Client: Which surface does my minibinder cover on this lipocalin/cytosolic fatty-acid binding domain-containing protein from Microctonus?

The target: MSLKNILTLSILICFNIHYTIRGEIILGAEIPNLDITKILGKWYLVGSTEATSELFCVNIIVQQQSENNFMMAAEVSLMPFLKTKYSLNSSKIISNVQMNATKIDGSSIINVEQYPGNKSVLVISDVNYDFYMVFYSSDTMTHLNDGTHAIIYIFSREKTLSDDVFDKVKNSNFYTQGIDSMNKLLRVKANVC

My starting binder: MTQLQHIAKAALIKLYAEVVQNPDSSEEHKRQAKIEAAEVLGDPDYADEVLADPDVDVEEAVR

Folding the sequences together gives this model.
């Protein structure tokens, strides 16, 4: 543990730390024993609170690098309706990006970095390793704690999103209290990809 | 901005650039792409520069 980390922890303890739970959200405690080996493989984006997600076919492939380090390779292409709108004739992948992910031990908090200086953070707020995985994500831990610029992503092993999972996320504290009320939870139609 | 947001932003700008730079695109499609790119980048003049340059590094331009 670096001197910086020791000082940071000591300051937090001394203030009896007032990372108060904002609206019943306790970040990182949702899945304290998250098993990276069970999230490996392919996931399709099927739900999002970011409106632009409806425009894209997104999948991620998760590969383990070490005990707490894994890689997420995102593949992004256009939804078919955009090809029709603009008279495009290609289904080529528009972007293919690799992201390095580090799980904070004992928690479901994941630090994400694509390249030096490009960092973000997410919490895996819910998972069924065979069916779905829910990210609660922002650019910094501070923004995640106060809900500023937070986004929910729902990933699925199948290209469809069940009503049960959609309703569960829609009724969760992460959505009702952690997302700006203007950012509606939307289904992403991965099945037309 | 999260990495997925950055990826999505870059993909949108690549789409709009393809539309604007394709001589077969209708004038209406080019107009729509320019308007939407200006919204995404927050600067209409910068967006026009990015969409007009076939050699631009879009991932860098949207950072």
């Amino acid at each position: 543990m670096s001197l910086k980390n020791i000082l940071t922890l000591s300051i937090l303890i001394c203030f009896n730390i007032h990372y108060t739970i904002r609206g019943e959200i306790i970040l990182g405690a949702e899945i304290p024993n998250l098993d990276i080996t069970k999230i490996l493989g392919k996931w399709y984006l099927v739900g999002s609170t970011e409106a632009t997600s409806e425009l894209f076919c997104v999948n991620i492939i998760v590969q383990q690098q070490s005990e707490n380090n894994f890689m997420m390779a995102a593949e992004v292409s256009l939804m078919p309706f955009l090809k029709t709108k603009y008279s495009l004739n290609s289904s080529k992948i528009i972007s293919n990006v690799q992201m390095n992910a580090t799980k904070i031990d004992g928690s479901s908090i994941i630090n994400v970095e694509q390249y030096p200086g490009n960092k973000s953070v997410l919490v895996i707020s819910d998972v069924n390793y065979d069916f779905y995985m829910v990210f609660y994500s922002s650019d910094t831990m501070t923004h995640l704690n106060d809900g500023t610029h937070a986004i929910i992503y729902i990933f699925s092993r199948e290209k469809t999103l069940s009503d049960d999972v959609f309703d569960k996320v829609k009724n969760s504290n992460f959505y009702t209290q952690g997302i700006d009320s203007m950012n509606k939870l939307l289904r992403v139609k991965a099945n037309v990809c | 901005m999260t990495q997925l947001q950055h990826i999505a932003k870059a993909a949108l700008i690549k789409l709009y650039a393809e539309v604007v730079q394709n001589p077969d695109s209708s004038e209406e499609h080019k107009r729509q792409a320019k308007i939407e790119a200006a919204e995404v980048l927050g600067d209409p003049d910068y967006a026009d520069e990015v969409l007009a340059d076939p050699d631009v590094d879009v991932e860098e331009a949207v950072r």

Consultant: A largely hydrophobic surface, running from strand residues F56, V76, I94, V97, M99 and Y153 to helical L82 and Y86, with polar groups nearby. The binder's first helix supplies most contacts. All structures and binding outcomes here are computed, not measured. Each mutant is compared with the baseline, the best design so far.

Client: Is L4->W with L12->I an upgrade?

Consultant: No, it is predicted to be more of a sidegrade. Binder W4 reaches beyond target Y153 to I60, M72, M99, F135 and F155. However, I12 gives up target L55, and binder Q5 and H29 lose hydrogen bonds. Gains and losses may cancel. The starting design remains the baseline.

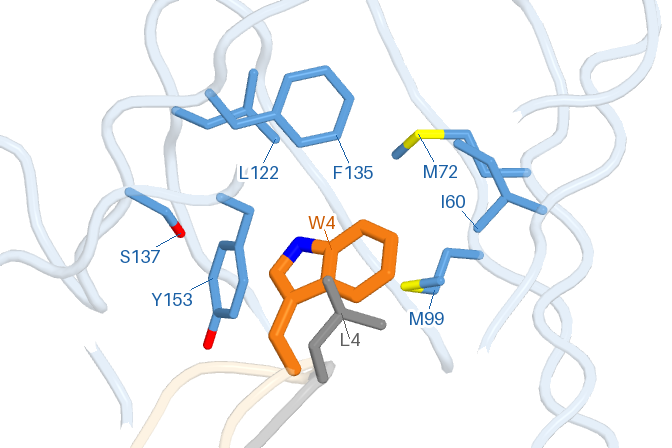
L4->W, with the old side chain gray, the new one orange, and target residues including M99, F135 and Y153 blue. In every panel, a dashed line is a polar contact in that particular model; a bond that most other predictions lack is treated as absent in the text.

Client: Do Q3->P and A11->S make the binder stickier?

Consultant: Yes, stickier in the prediction. Binder P3 gives up glutamine's hydrogen bonds but nestles among target M99, V112, Q114 and N118 through S120. Proline often suits the start of a helix. Binder S11 keeps target F56 and adds a hydrogen bond to S95. Either edit could be responsible, and both enter the baseline.

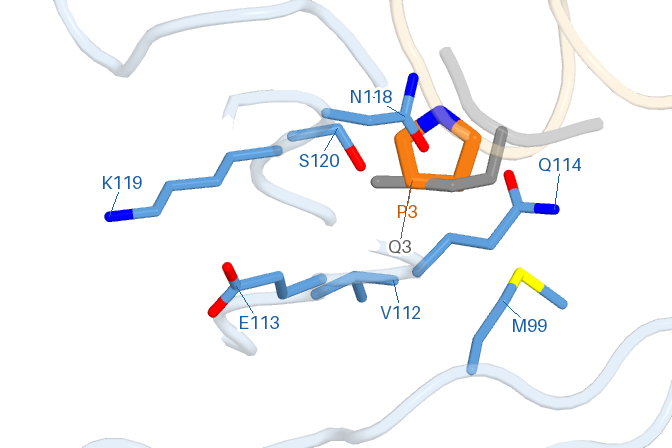
Q3->P beside target M99, V112, Q114 and N118.

Client: Should I be worried or hopeful about T2->V with L4->R?

Consultant: Worried, as binding is predicted to worsen. Binder V2 only grazes the surface, and the first two residues lose their backbone hydrogen bonds to target N118. Binder R4 keeps target Y153 but loses M99, perhaps because a charge suits that greasy region poorly. The baseline stands.

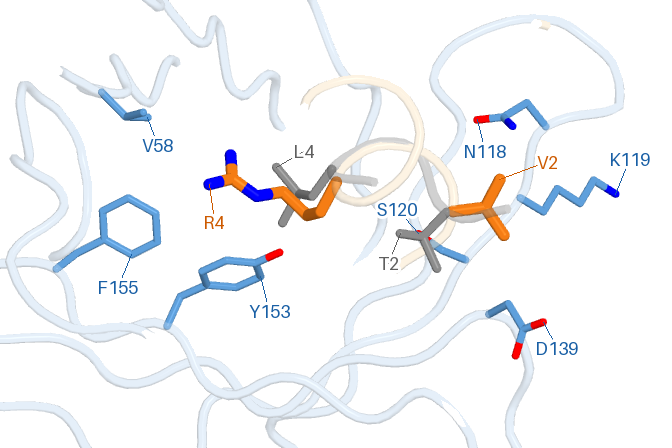
T2->V and L4->R with target N118, S120, D139 and Y153.

Client: True or false: the mutant with L4->M and A10->E would outperform the baseline.

Consultant: True, it is expected to bind better. Binder M4 touches target M99 and Y153, as leucine does. E10 brushes target S95 and V97, where alanine has no lasting contact, and binder E59 gains a hydrogen bond to target Q114. Flexible methionine may fit more comfortably, but the contacts don't settle the cause. Both edits carry forward.

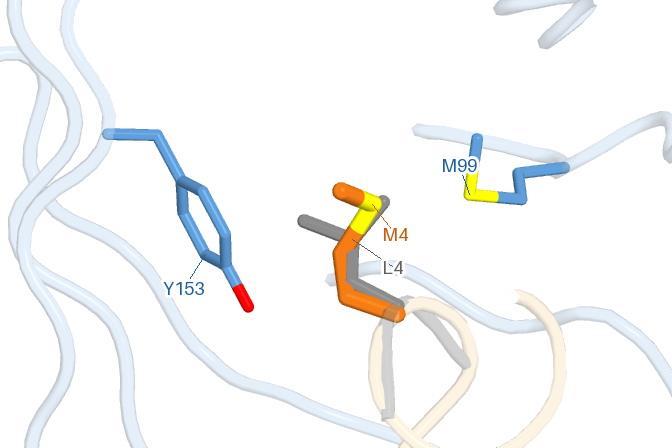
L4->M beside target M99 and Y153.

Client: Is the V19->L, S25->K mutant a stronger or weaker binder?

Consultant: Weaker, by prediction. Binder K25 forms hydrogen bonds to the backbone of target Y86 and S87, where serine just skims Y86. But L19 loses target L88, binder L15 loses target L82, and binder N22 loses its bond to target S87. The larger side chains may unsettle this end of the helix. Neither is kept.

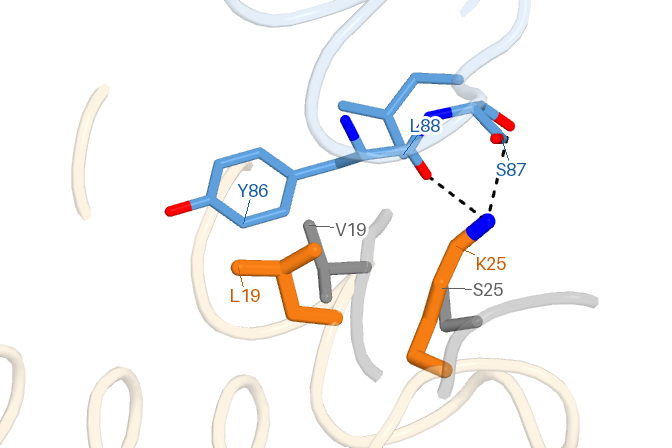
V19->L and S25->K with target Y86, S87 and L88.

Client: Would I7->W plus R63->Y be an upgrade?

Consultant: No, a large predicted downgrade. Binder position 7 leaves target V97 and M99 for F56, V58 and V76, while Y63 hardly reaches target Y115, which arginine rests against. The backbone bonds to target N118 also go. Tryptophan may be too bulky to seat the helix properly, though either edit could be costly. The baseline is unchanged.

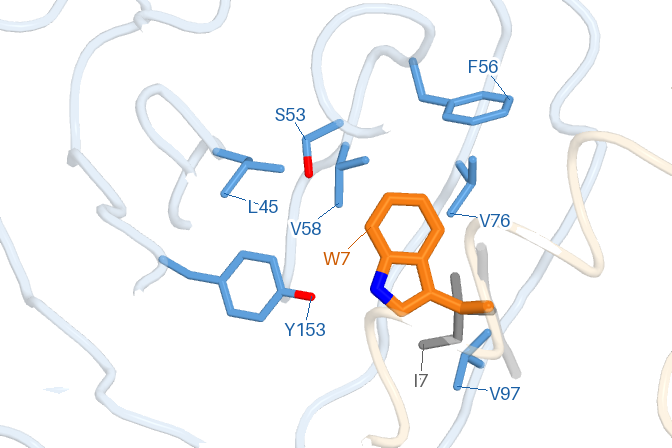
I7->W among target F56, V58, V76 and V97.

Client: Does S11->L with E59->D make it stickier?

Consultant: No, less sticky as modelled. Binder L11 adds contacts with target V76, L78 and I94, among others, but cannot hydrogen-bond to S95 as serine does. The shorter D59 loses the bond to target Q114. Extra hydrophobic contact apparently fails to repay those polar losses, so both edits are dropped.

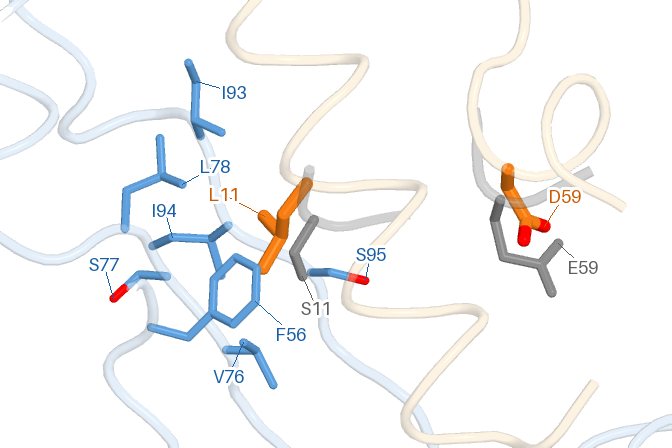
S11->L and E59->D with target F56, V76, L78 and S95.

Client: How should I feel about L15->K with R63->Y?

Consultant: Concerned: predicted binding is far worse. No reliable bound arrangement emerges, so the new contacts are unknown. In the baseline, binder L15 sits against target L78, L82 and Y86, where burying a charge is plausibly expensive. Replacing R63, the partner of target Y115, may also contribute. The baseline holds.

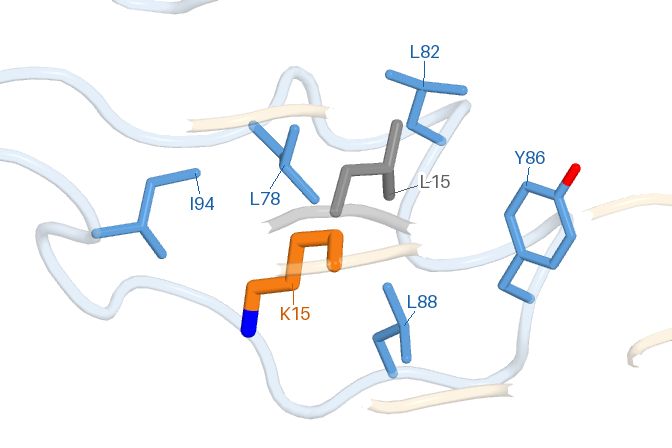
L15->K with target L78, L82 and Y86.

Client: True or false: M1->E with S11->K would beat the baseline.

Consultant: False, it is predicted to fall far short. Binder E1 loses the backbone bond to target N118. K11 touches target F56, V76 and S95 without serine's hydrogen bond, and binder K14 lets go of target I94. A long, charged side chain probably fits position 11 badly. Neither edit stays.

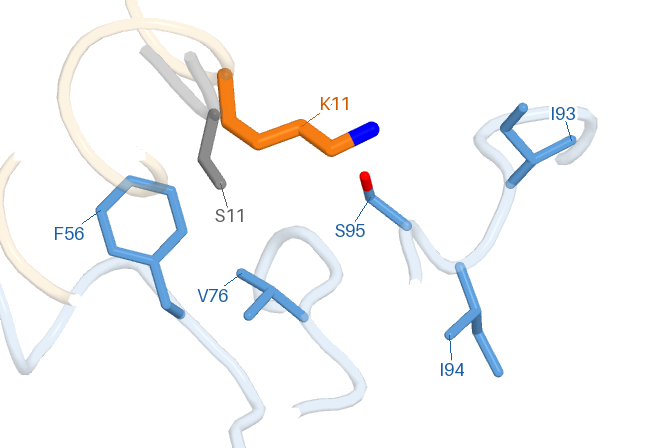
S11->K beside target F56, V76, I94 and S95.

Client: Stronger or weaker with I7->T and E10->P?

Consultant: Much weaker in the model, and the binder shifts on the target. T7 keeps target V97 but trades M99 for A74, P10 only brushes target S95, and the backbone bonds to target N118 disappear. Proline in mid-helix likely distorts it, while threonine offers less hydrophobic surface. The baseline stays.

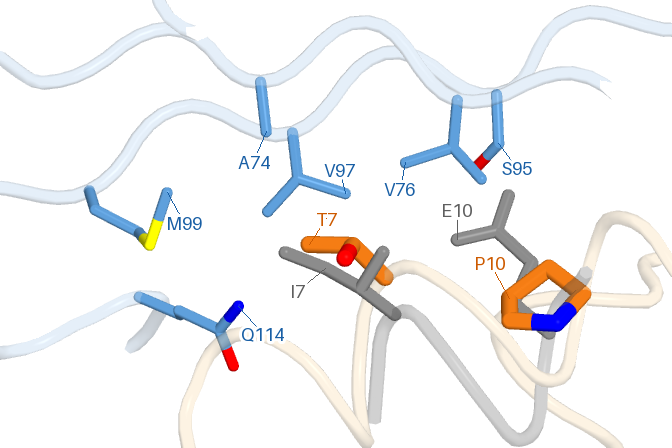
I7->T and E10->P with target A74, S95, V97 and M99.

Client: Is I7->L with K14->Q an upgrade?

Consultant: Yes, a predicted upgrade. Binder L7 loses target M99 but lies along V76, S95, N96 and V97. Q14 preserves lysine's contact and hydrogen bond with target I94, and binder Q5, E10 and N22 gain contacts, although M1, P3 and H6 lose some. Leucine's shape and preference for helices may help, but its effect isn't isolated. Both edits join the baseline.

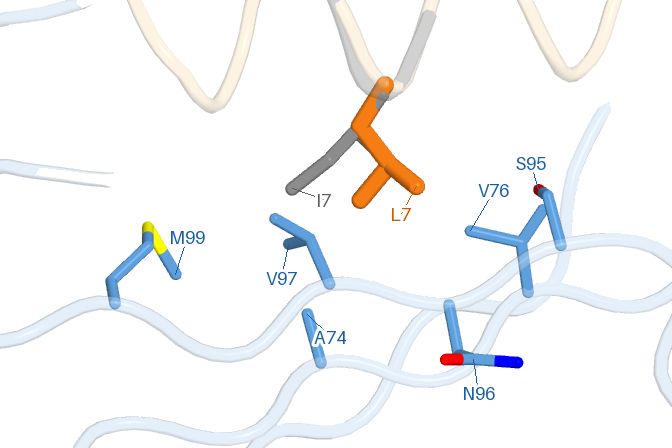
I7->L beside target V76, S95, N96 and V97.

Client: Do L12->T and R63->V make the binder stickier?

Consultant: No, it is computed to be less sticky. Binder T12 only skims target T52 and F56, and V63 scarcely reaches target Y115, whereas the longer originals sit firmly against them. Both replacements seem too short, and neither is kept.

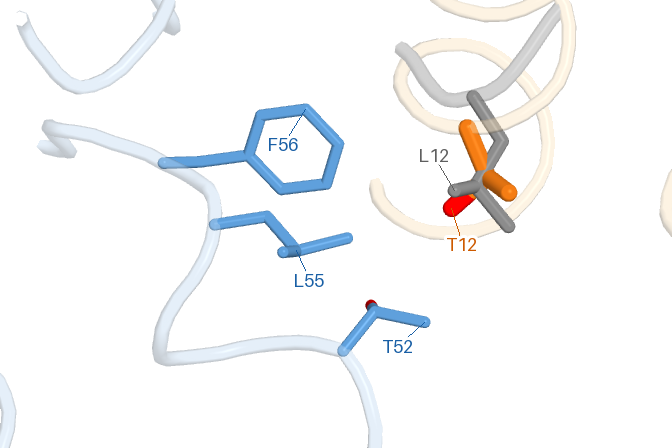
L12->T with target T52, L55 and F56.

Client: Is E59->Y with R63->N cause for worry or for hope?

Consultant: Worry, since binding is expected to weaken. Binder Y59 retains the hydrogen bond to target Q114 and also leans against it, but N63 leaves target Y115. Binder Q14 loses its bond to the target's I94 backbone too. Those losses may outweigh the added contact. The baseline stands.

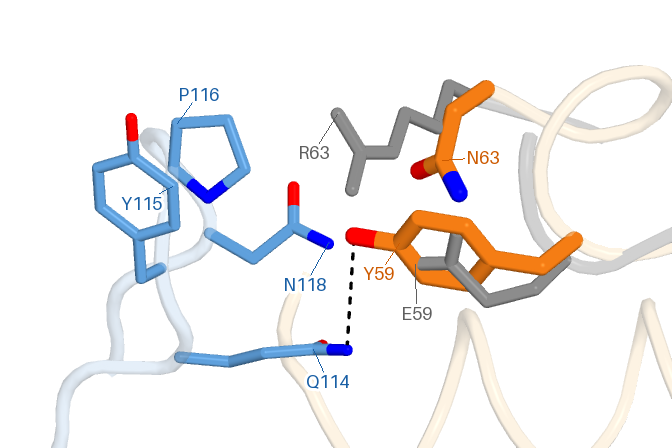
E59->Y and R63->N with target Q114 and Y115.

Client: True or false: L15->M with R63->E would outperform the baseline.

Consultant: False, it is predicted to underperform. Binder M15 keeps target L78 and L82 but loses Y86, and E63 only grazes target Y115. The bond from binder Q14 to target I94 is again absent. Branched leucine may fill its patch better, and arginine may suit an aromatic ring better than glutamate does. Both edits are dropped.

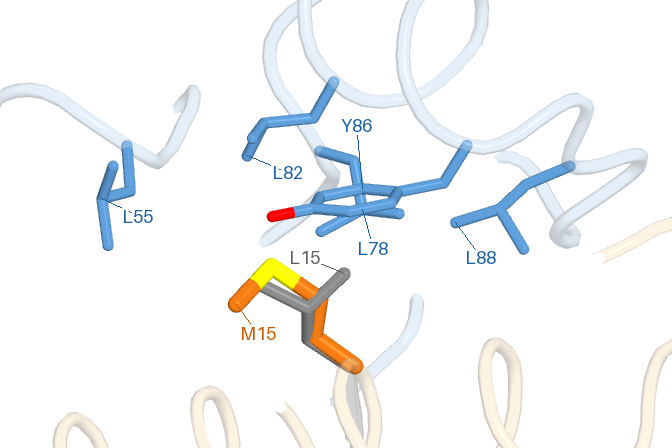
L15->M among target L78, L82 and Y86.

Client: Is the L7->Q, A8->F mutant stronger or weaker?

Consultant: Far weaker, by prediction. Binder Q7 keeps target V76 and V97 and hydrogen-bonds to S95. F8 presses against target S53, F56, V58 and V76, where alanine makes only light contact. Meanwhile binder M4, E10 and Q14 lose interactions. Crowding or a buried polar group could explain it. The baseline holds.

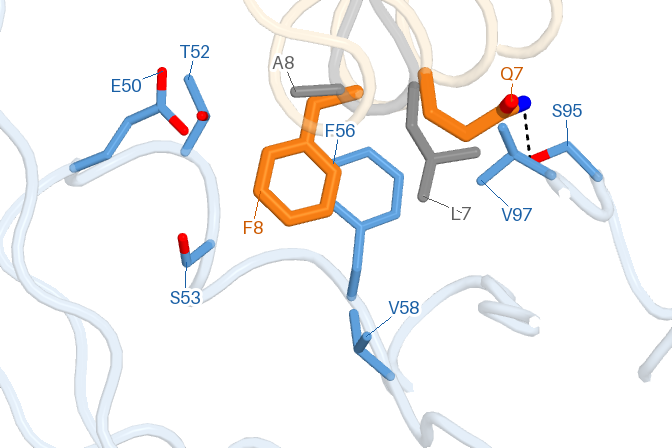
L7->Q and A8->F with target F56, V58, S95 and V97.

Client: Which design comes out best, and what does this target want?

Consultant: The one carrying Q3->P, L4->M, I7->L, A10->E, A11->S and K14->Q. It is predicted to bind far better than the start, with a confidently modelled interface.

Its sequence: MTPMQHLAKESLIQLYAEVVQNPDSSEEHKRQAKIEAAEVLGDPDYADEVLADPDVDVEEAVR

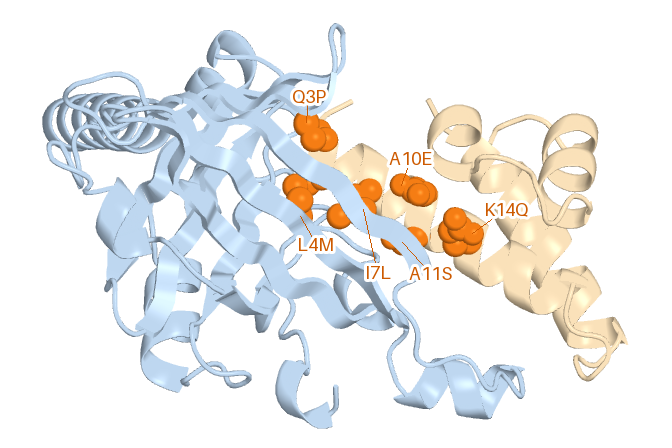
The whole final complex, with the target pale blue, the binder pale orange, and side chains that differ from the start as orange spheres.

Consultant: Edits come in pairs, so individual preferences are inferences. The predictions favor medium-sized hydrophobic side chains along the binder's first helix: M4 against target M99 and Y153, L7 against target V76 and V97, L12 against target F56, and L15 and V19 against target Y86. They also favor proline at binder position 3 and small residues at 8 and 11.

Around that core, they favor hydrogen bonds from binder S11, Q14 and E59 to target S95, the I94 backbone and Q114 respectively, plus binder R63 against target Y115. They disfavor positive charges at binder positions 4, 11 and 15, polar or very bulky residues at 7, proline in mid-helix, and added contacts that come at the expense of existing ones.